The target was a YokE-like PH domain-containing protein from Bacillaceae, possibly one domain of the full protein. Its site was a patch of strands with exposed aromatic and aliphatic side chains, alongside charged residues and polar loops.

Target sequence: MNRKITLQQDENVLSSLTGLFESFDGMQNVYFGDLFLTNKRIFVVSNKLINVKVSLWFEGEKVGNVGHSKLIVGEHRITVRWTYKGNLHHFMKTFQQLNVNA

Starting nanobody: QWQLVESGGGLVQAGGSLRLSCTASGFESSNELMGWYRQTAGNEREWVALINTGGLTAYADSVKGRFTISRDNAKNTVYLQMNSLKPEDTAVYYCTAEGKITGGRLIDYWGQGTPVTVSS

Computed backbone of the complex, before any changes:
């Protein structure tokens, strides 16, 4: 079994990237793996979904982006530094459309 | 205890070369991601290169074609060959590794840094 992520009921993956991501939550953190965008959150996993590294749920948070590669969920910032799989433009556009729901 | 032990920094003339190395020990398993960042005073750390255990590499645009990252998985050691150095490459270079120590979280670990000065 190659994946261990449990999605919530009514949660669907809309886009994903594989690459190098940075986060800031009071500390600078570096993640190599997969960044998933769902209708409810963004999350980063490694080892092909074996280890969930960070999960940022949209509900109750200010959500937005800066430029073409920085995502903001509440007090957390994720920066896409490098990708080798996935379409960053599509990922960011999808993220923007979900979170301009206001 | 975990360690990231860096070496190879120093003073070099523009156009010259340096080779940095970083050996990781004390982690629960081999570090899937290893890489290099660099930092100048007053700035956030800037990504330089990364490599995984499978040999996948990536580089910042500013160093592509001049820097080469490689690793020896048996020694859990990563190398950064820096050629055609420019004064703009002057920085403290930090080894970084994603890893887990016993009883710890899967997070980034950082070396103490090795200074590189490229004189004009």
């Amino acid at each position: 079994m190659n994946r261990k992520i449990t999605l919530q009921q009514d949660e669907n993956v809309l886009s994903s990237l594989t690459g190098l991501f940075e986060s800031f939550d009071g500390m600078q953190n570096v993640y190599f793996g997969d960044l998933f965008l769902t209708n409810k959150r963004i999350f980063v996993v490694s080892n092909k979904l074996i280890n969930v590294k960070v999960s940022l749920w949209f509900e109750g948070e200010k959500v937005g982006n800066v430029g073409h590669s920085k995502l903001i969920v509440g007090e957390h910032r994720i920066t896409v530094r490098w990708t080798y799989k996935g379409n960053l433009h599509h990922f960011m556009k999808t993220f923007q459309q979900l979170n301009v729901n206001a | 205890q975990w360690q990231l032990v860096e070496s190879g920094g120093g003073l070099v003339q523009a156009g010259g070369s340096l080779r940095l190395s970083c050996t990781a020990s004390g982690f629960e398993s081999s570090n899937e991601l290893m890489g290099w960042y660099r930092q100048t005073a007053g700035n956030e750390r800037e990504w330089v290169a990364l490599i995984n255990t499978g040999g996948l590499t990536a580089y910042a645009d500013s160093v592509k074609g001049r820097f080469t990252i490689s690793r020896d998985n048996a020694k859990n050691t990563v190398y950064l060959q820096m050629n055609s150095l420019k004064p703009e490459d002057t920085a403290v270079y930090y080894c970084t590794a994603e890893g887990k120590i016993t009883g710890g979280r899967l997070i980034d670990y950082w070396g103490q840094g090795t200074p590189v000065t490229v004189s004009s």

Every structure and outcome here was predicted rather than measured, and real binding may differ. Numbering runs sequentially along each chain, without an antibody scheme.

At the start, the binder's CDR2 and framework W47 covered target L20, F32, W82 and Y84, while binder Y37, D108 and W110 met target V30. Binder Y37, E44, R45 and E98 made polar links to target E22, R77, Q28 and K53, respectively. Swaps came in pairs, so each outcome belonged to both.

Step 1 logged L56N and E98N against the starting design: predicted worse. In CDR2, L56 had covered target F32, W82 and Y84; in CDR3, E98 had formed a salt bridge with target K53. The variant could not be placed reliably, so lost hydrophobic cover and charge pairing were only possible causes.

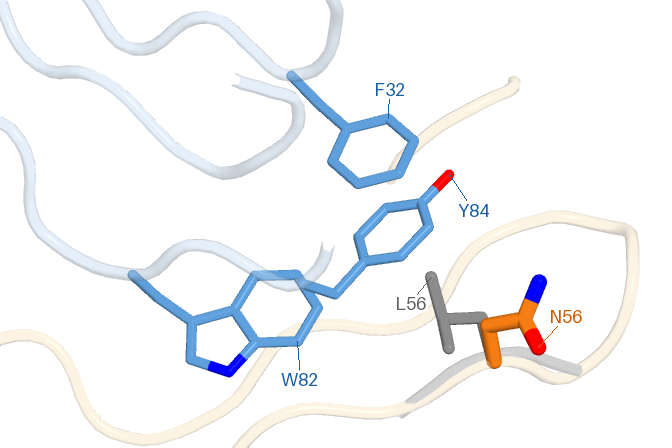
L56N overlaid on the earlier pose near target F32, W82 and Y84, with the old side chain gray, the new one orange and target residues blue. Dashes in these pictures mark polar contacts in a single prediction; the text goes by what most predictions agree on, which may be fewer bonds.

Step 2 considered N52L and E98F, which raised predicted affinity and became the incumbent. The pose shifted. Binder position 52, in CDR2, moved from target F32 to W82 and Y84, while position 98 exchanged its salt bridge for packing against target Y31 and F32. Nonpolar side chains plausibly suited these aromatic rings better.

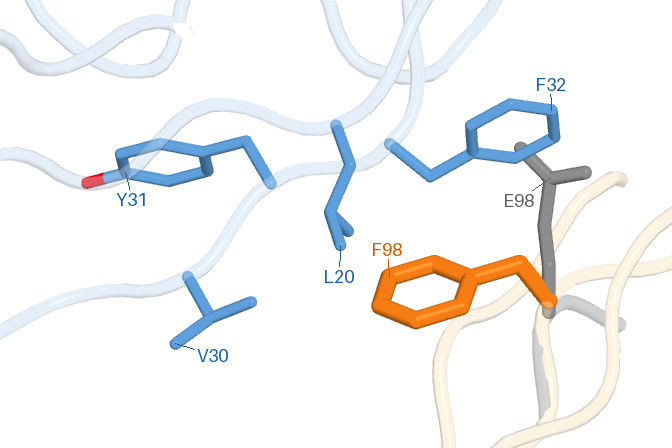
E98F near target L20, V30, Y31 and F32, with the old binder overlaid on the new pose.

For predicted binding, step 3's E32F and L50F were very harmful. Binder E32, in CDR1, had rested on target F32, and L50, in CDR2, on target W82. No dependable arrangement emerged; two new rings may have crowded the interface.

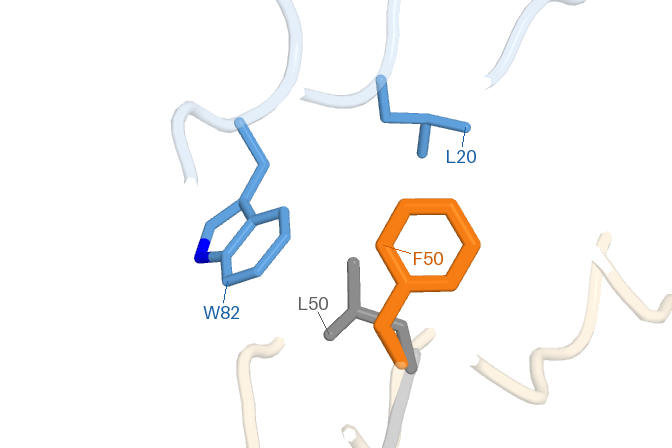
L50F overlaid on the earlier pose near target L20 and W82.

According to the model, L56D and L106Y in step 4 likely diminished binding greatly. L56 had touched target W82, and CDR3's L106 the target loop residue N47. The new contacts were uncertain, but aspartate, like asparagine earlier, would be poor cover for an aromatic surface.

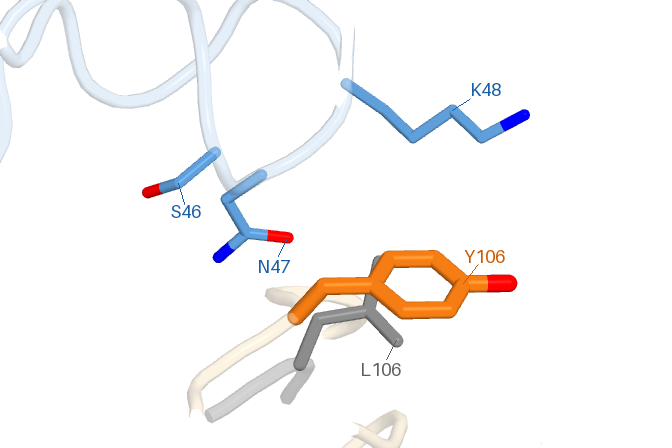
L106Y overlaid on the earlier pose near target S46, N47 and K48.

Step 5, E32I with L50W, and its computed consequence for complex formation: a large loss. The incumbent's contacts with target F32 and W82 gave way to an unresolved interface, again consistent with excess bulk at binder position 50.

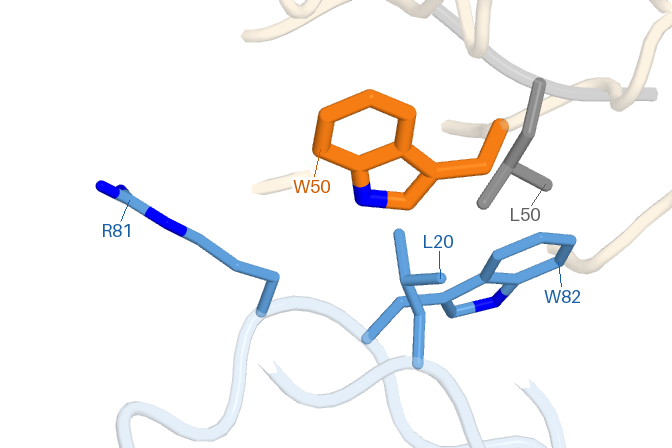
L50W near target L20, R81 and W82.

The prediction for step 6 was that A58E and L106I weakened binding. CDR2 position 58 still met target W82, and I106 reached target S46 as well as N47. Elsewhere, however, binder W47 lost target L20 and binder F98 lost target Y31. The extra loop contact apparently did not repay the lost strand packing.

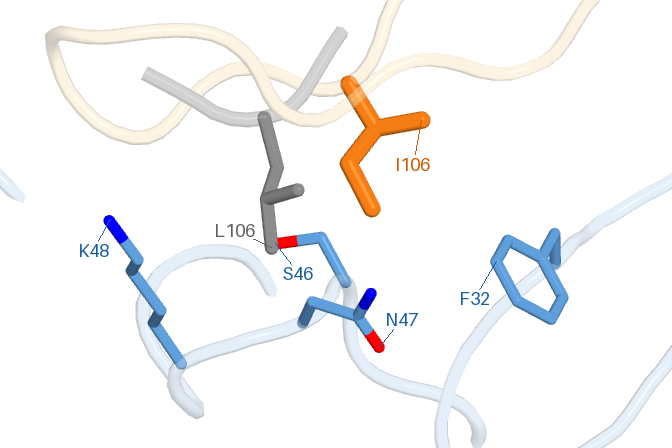
L106I near target F32, S46, N47 and K48.

Step 7 logged F98V and L106F against the incumbent: predicted far worse. F98 had lain against target Y31 and F32, and L106 against target N47. No trustworthy pose remained. Valine may have lacked the ring's reach, or phenylalanine may have fitted poorly beside the target loop.

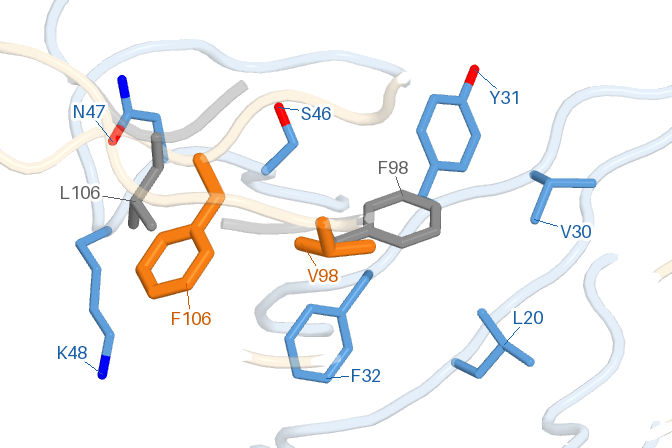
F98V and L106F overlaid on the earlier pose near target Y31, F32 and N47.

Step 8 considered L106G and D108F, which raised modelled affinity and were carried forward. In CDR3, D108 had lacked a steady partner in the incumbent; in a shifted pose, F108 spanned target L20, V30, Y31 and F32. G106 gave up packing on target N47 and only grazed target S46, L49 and K53. Binder E32 gained a hydrogen bond to target N47, binder L56 reached target Y84, and binder F98 traded target Y31 for N47. A ring probably suited the hydrophobic patch better than a carboxylate, with glycine perhaps making room.

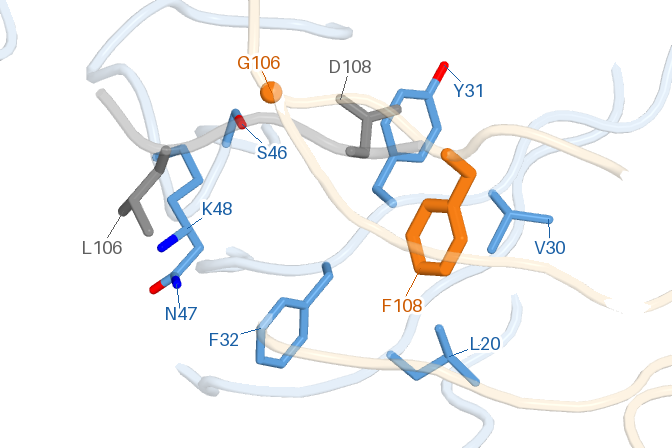
L106G and D108F near target L20, V30, Y31, F32 and N47.

For expected binding, L50F and L52K in step 9 were harmful. F50 kept leucine's contacts with target L20 and W82. L52 had only brushed target F32 and W82, whereas K52 packed against that tryptophan, as did binder L33. These contacts did not explain the decline.

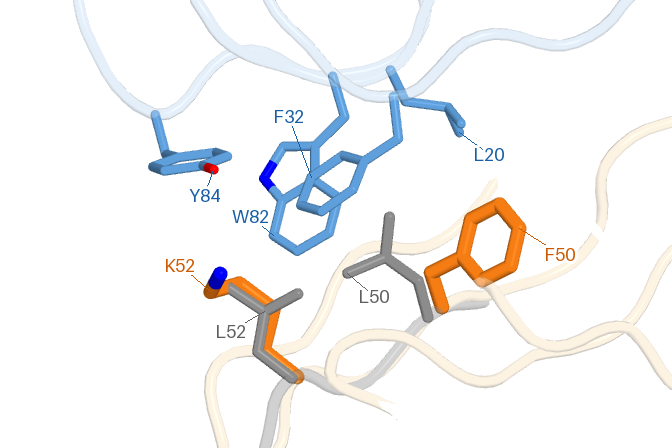
L50F and L52K near target L20, F32, W82 and Y84.

By the model's account, step 10's A58W and F108Q likely reduced binding sharply. A58 had sat against target W82, and F108 across the patch around target V30. Placement became unreliable, possibly because tryptophan needed too much room or glutamine was too polar.

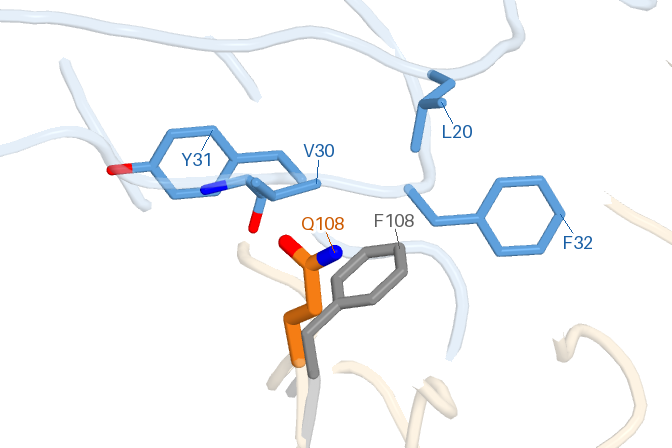
F108Q overlaid on the earlier pose near target L20, V30, Y31 and F32.

Step 11, A58I with G106Y, and its predicted effect on the complex: a large loss. Small residues beside target W82 and near target S46 both grew, and no convincing pose resulted. Either position may have had little space to spare.

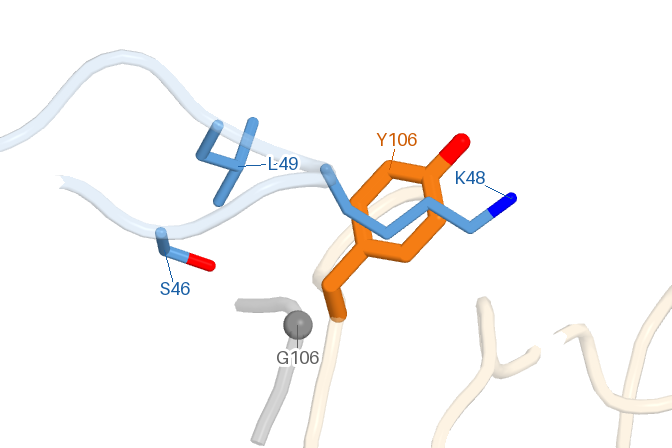
G106Y overlaid on the earlier pose near target S46, K48 and L49.

The expectation for step 12 was that F98Y and R105K left binding about unchanged, so the incumbent stayed. Y98 kept target F32 but lost N47, and binder E32 lost its hydrogen bond there. CDR3 position 105 left target L49 and the like-charged K53, merely skimming target N2. Reduced repulsion may have offset the lost contacts.

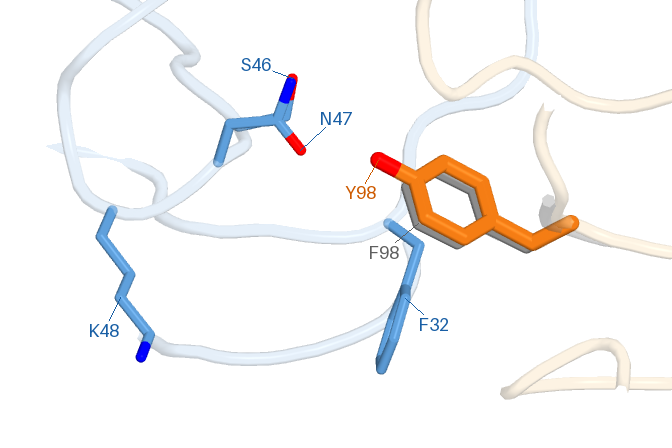
F98Y near target F32, S46, N47 and K48.

Step 13 logged L50Y and G104F against the incumbent: predicted far worse. L50 had contacted target L20 and W82, while CDR3's G104 had no regular partner. The new geometry was uncertain, but another ring at binder position 50 had accompanied another loss.

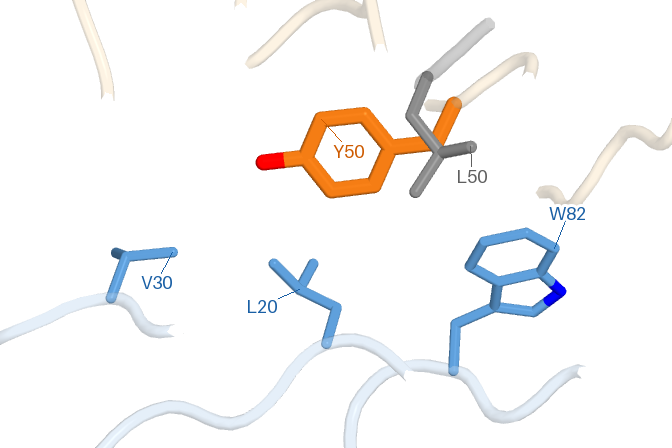
L50Y near target L20, V30 and W82.

Step 14 considered L33K and G106K, which greatly lowered predicted affinity. CDR1's L33 had leaned on target F32, and G106 had lain near target K53. The model settled on no clear complex; the lysines may have put charge against a ring and beside another positive group.

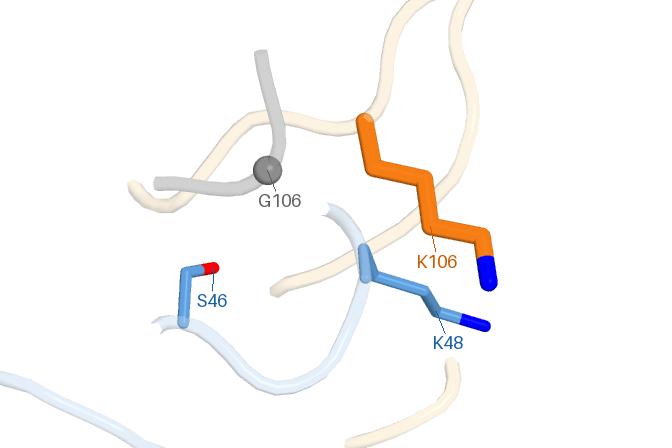
G106K overlaid on the earlier pose near target S46 and K48.

For modelled binding, L56V and G104D in step 15 were beneficial, and the pair joined the incumbent. V56 preserved hydrophobic contact with target W82 and Y84, while D104, like glycine, had no persistent partner. The contacts left the gain unexplained.

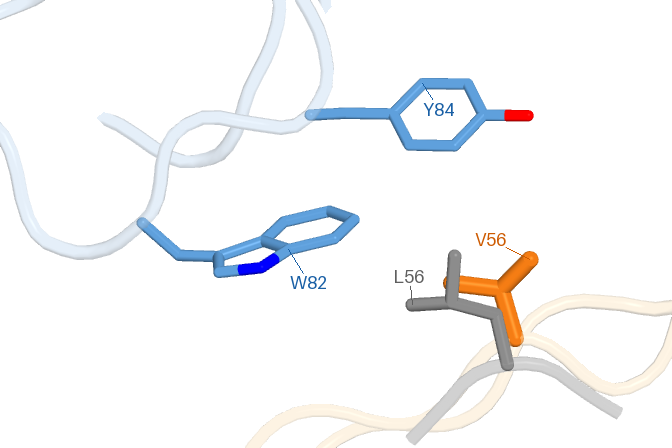
L56V near target W82 and Y84.

The model suggested that L33Y and F108L in step 16 likely diminished binding greatly. Y33 added target L20 to its F32 contact, and L108 kept the ring's partners while adding a backbone hydrogen bond to target V30. Binder D104 gained a salt bridge to target K53, and binder G106 a backbone bond to target F32. However, binder R45, L50 and V56 lost their links to target Q28, L20 and Y84, respectively. Those losses may have mattered more, though they did not clearly explain so large a drop.

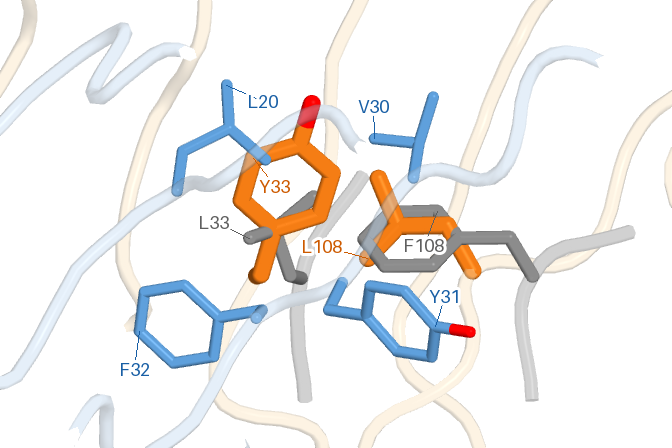
L33Y and F108L near target L20, V30, Y31 and F32.

Step 17, L50G with I107L, and its computed consequence for binding: a loss. G50 lost target L20 and scarcely reached W82, while binder V56 came away from target W82 and Y84. CDR3 position 107 grazed target K53 either way. Removing the leucine side chain at 50 probably loosened CDR2's fit.

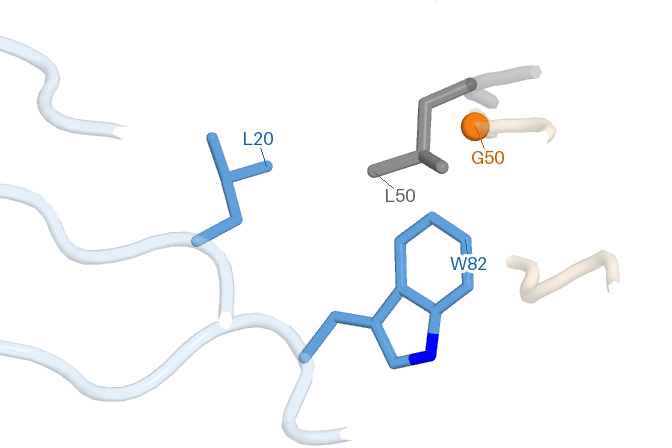
L50G near target L20 and W82.

The best design was the incumbent from step 15, carrying N52L, L56V, E98F, G104D, L106G and D108F. It was predicted to bind far better than the start, with a confidently modelled interface.

Final sequence: QWQLVESGGGLVQAGGSLRLSCTASGFESSNELMGWYRQTAGNEREWVALILTGGVTAYADSVKGRFTISRDNAKNTVYLQMNSLKPEDTAVYYCTAFGKITGDRGIFYWGQGTPVTVSS

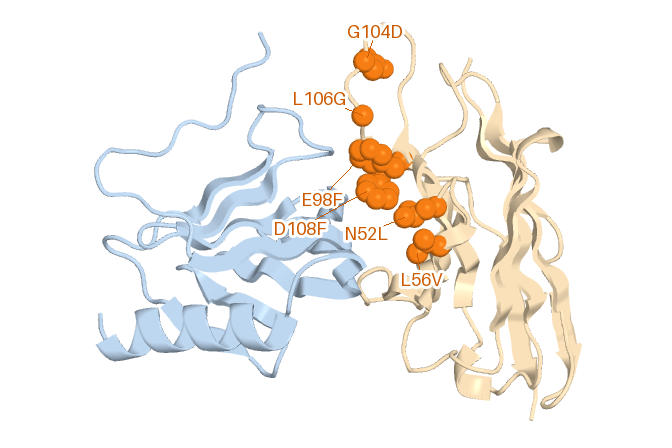
The final complex, with the target pale blue, the binder pale orange and side chains that differ from the start as orange spheres.

Overall, the predictions favored hydrophobic cover over target L20, V30, Y31, F32, W82 and Y84, although no swap was tested alone. In the binder's CDR3, that meant phenylalanine at 108, an aromatic ring at 98 and glycine at 106. In CDR1 and CDR2, it meant modest aliphatic side chains: leucine at 33, 50 and 52, valine or leucine at 56, and alanine at 58. The binder's framework, never varied, supplied packing through W47 and W110 and polar links through Y37, E44 and R45. The predictions disfavored pairs that put rings or glycine at binder position 50, larger residues at 58, rings or lysine at 106, or polar side chains at 33, 52, 56 or 108.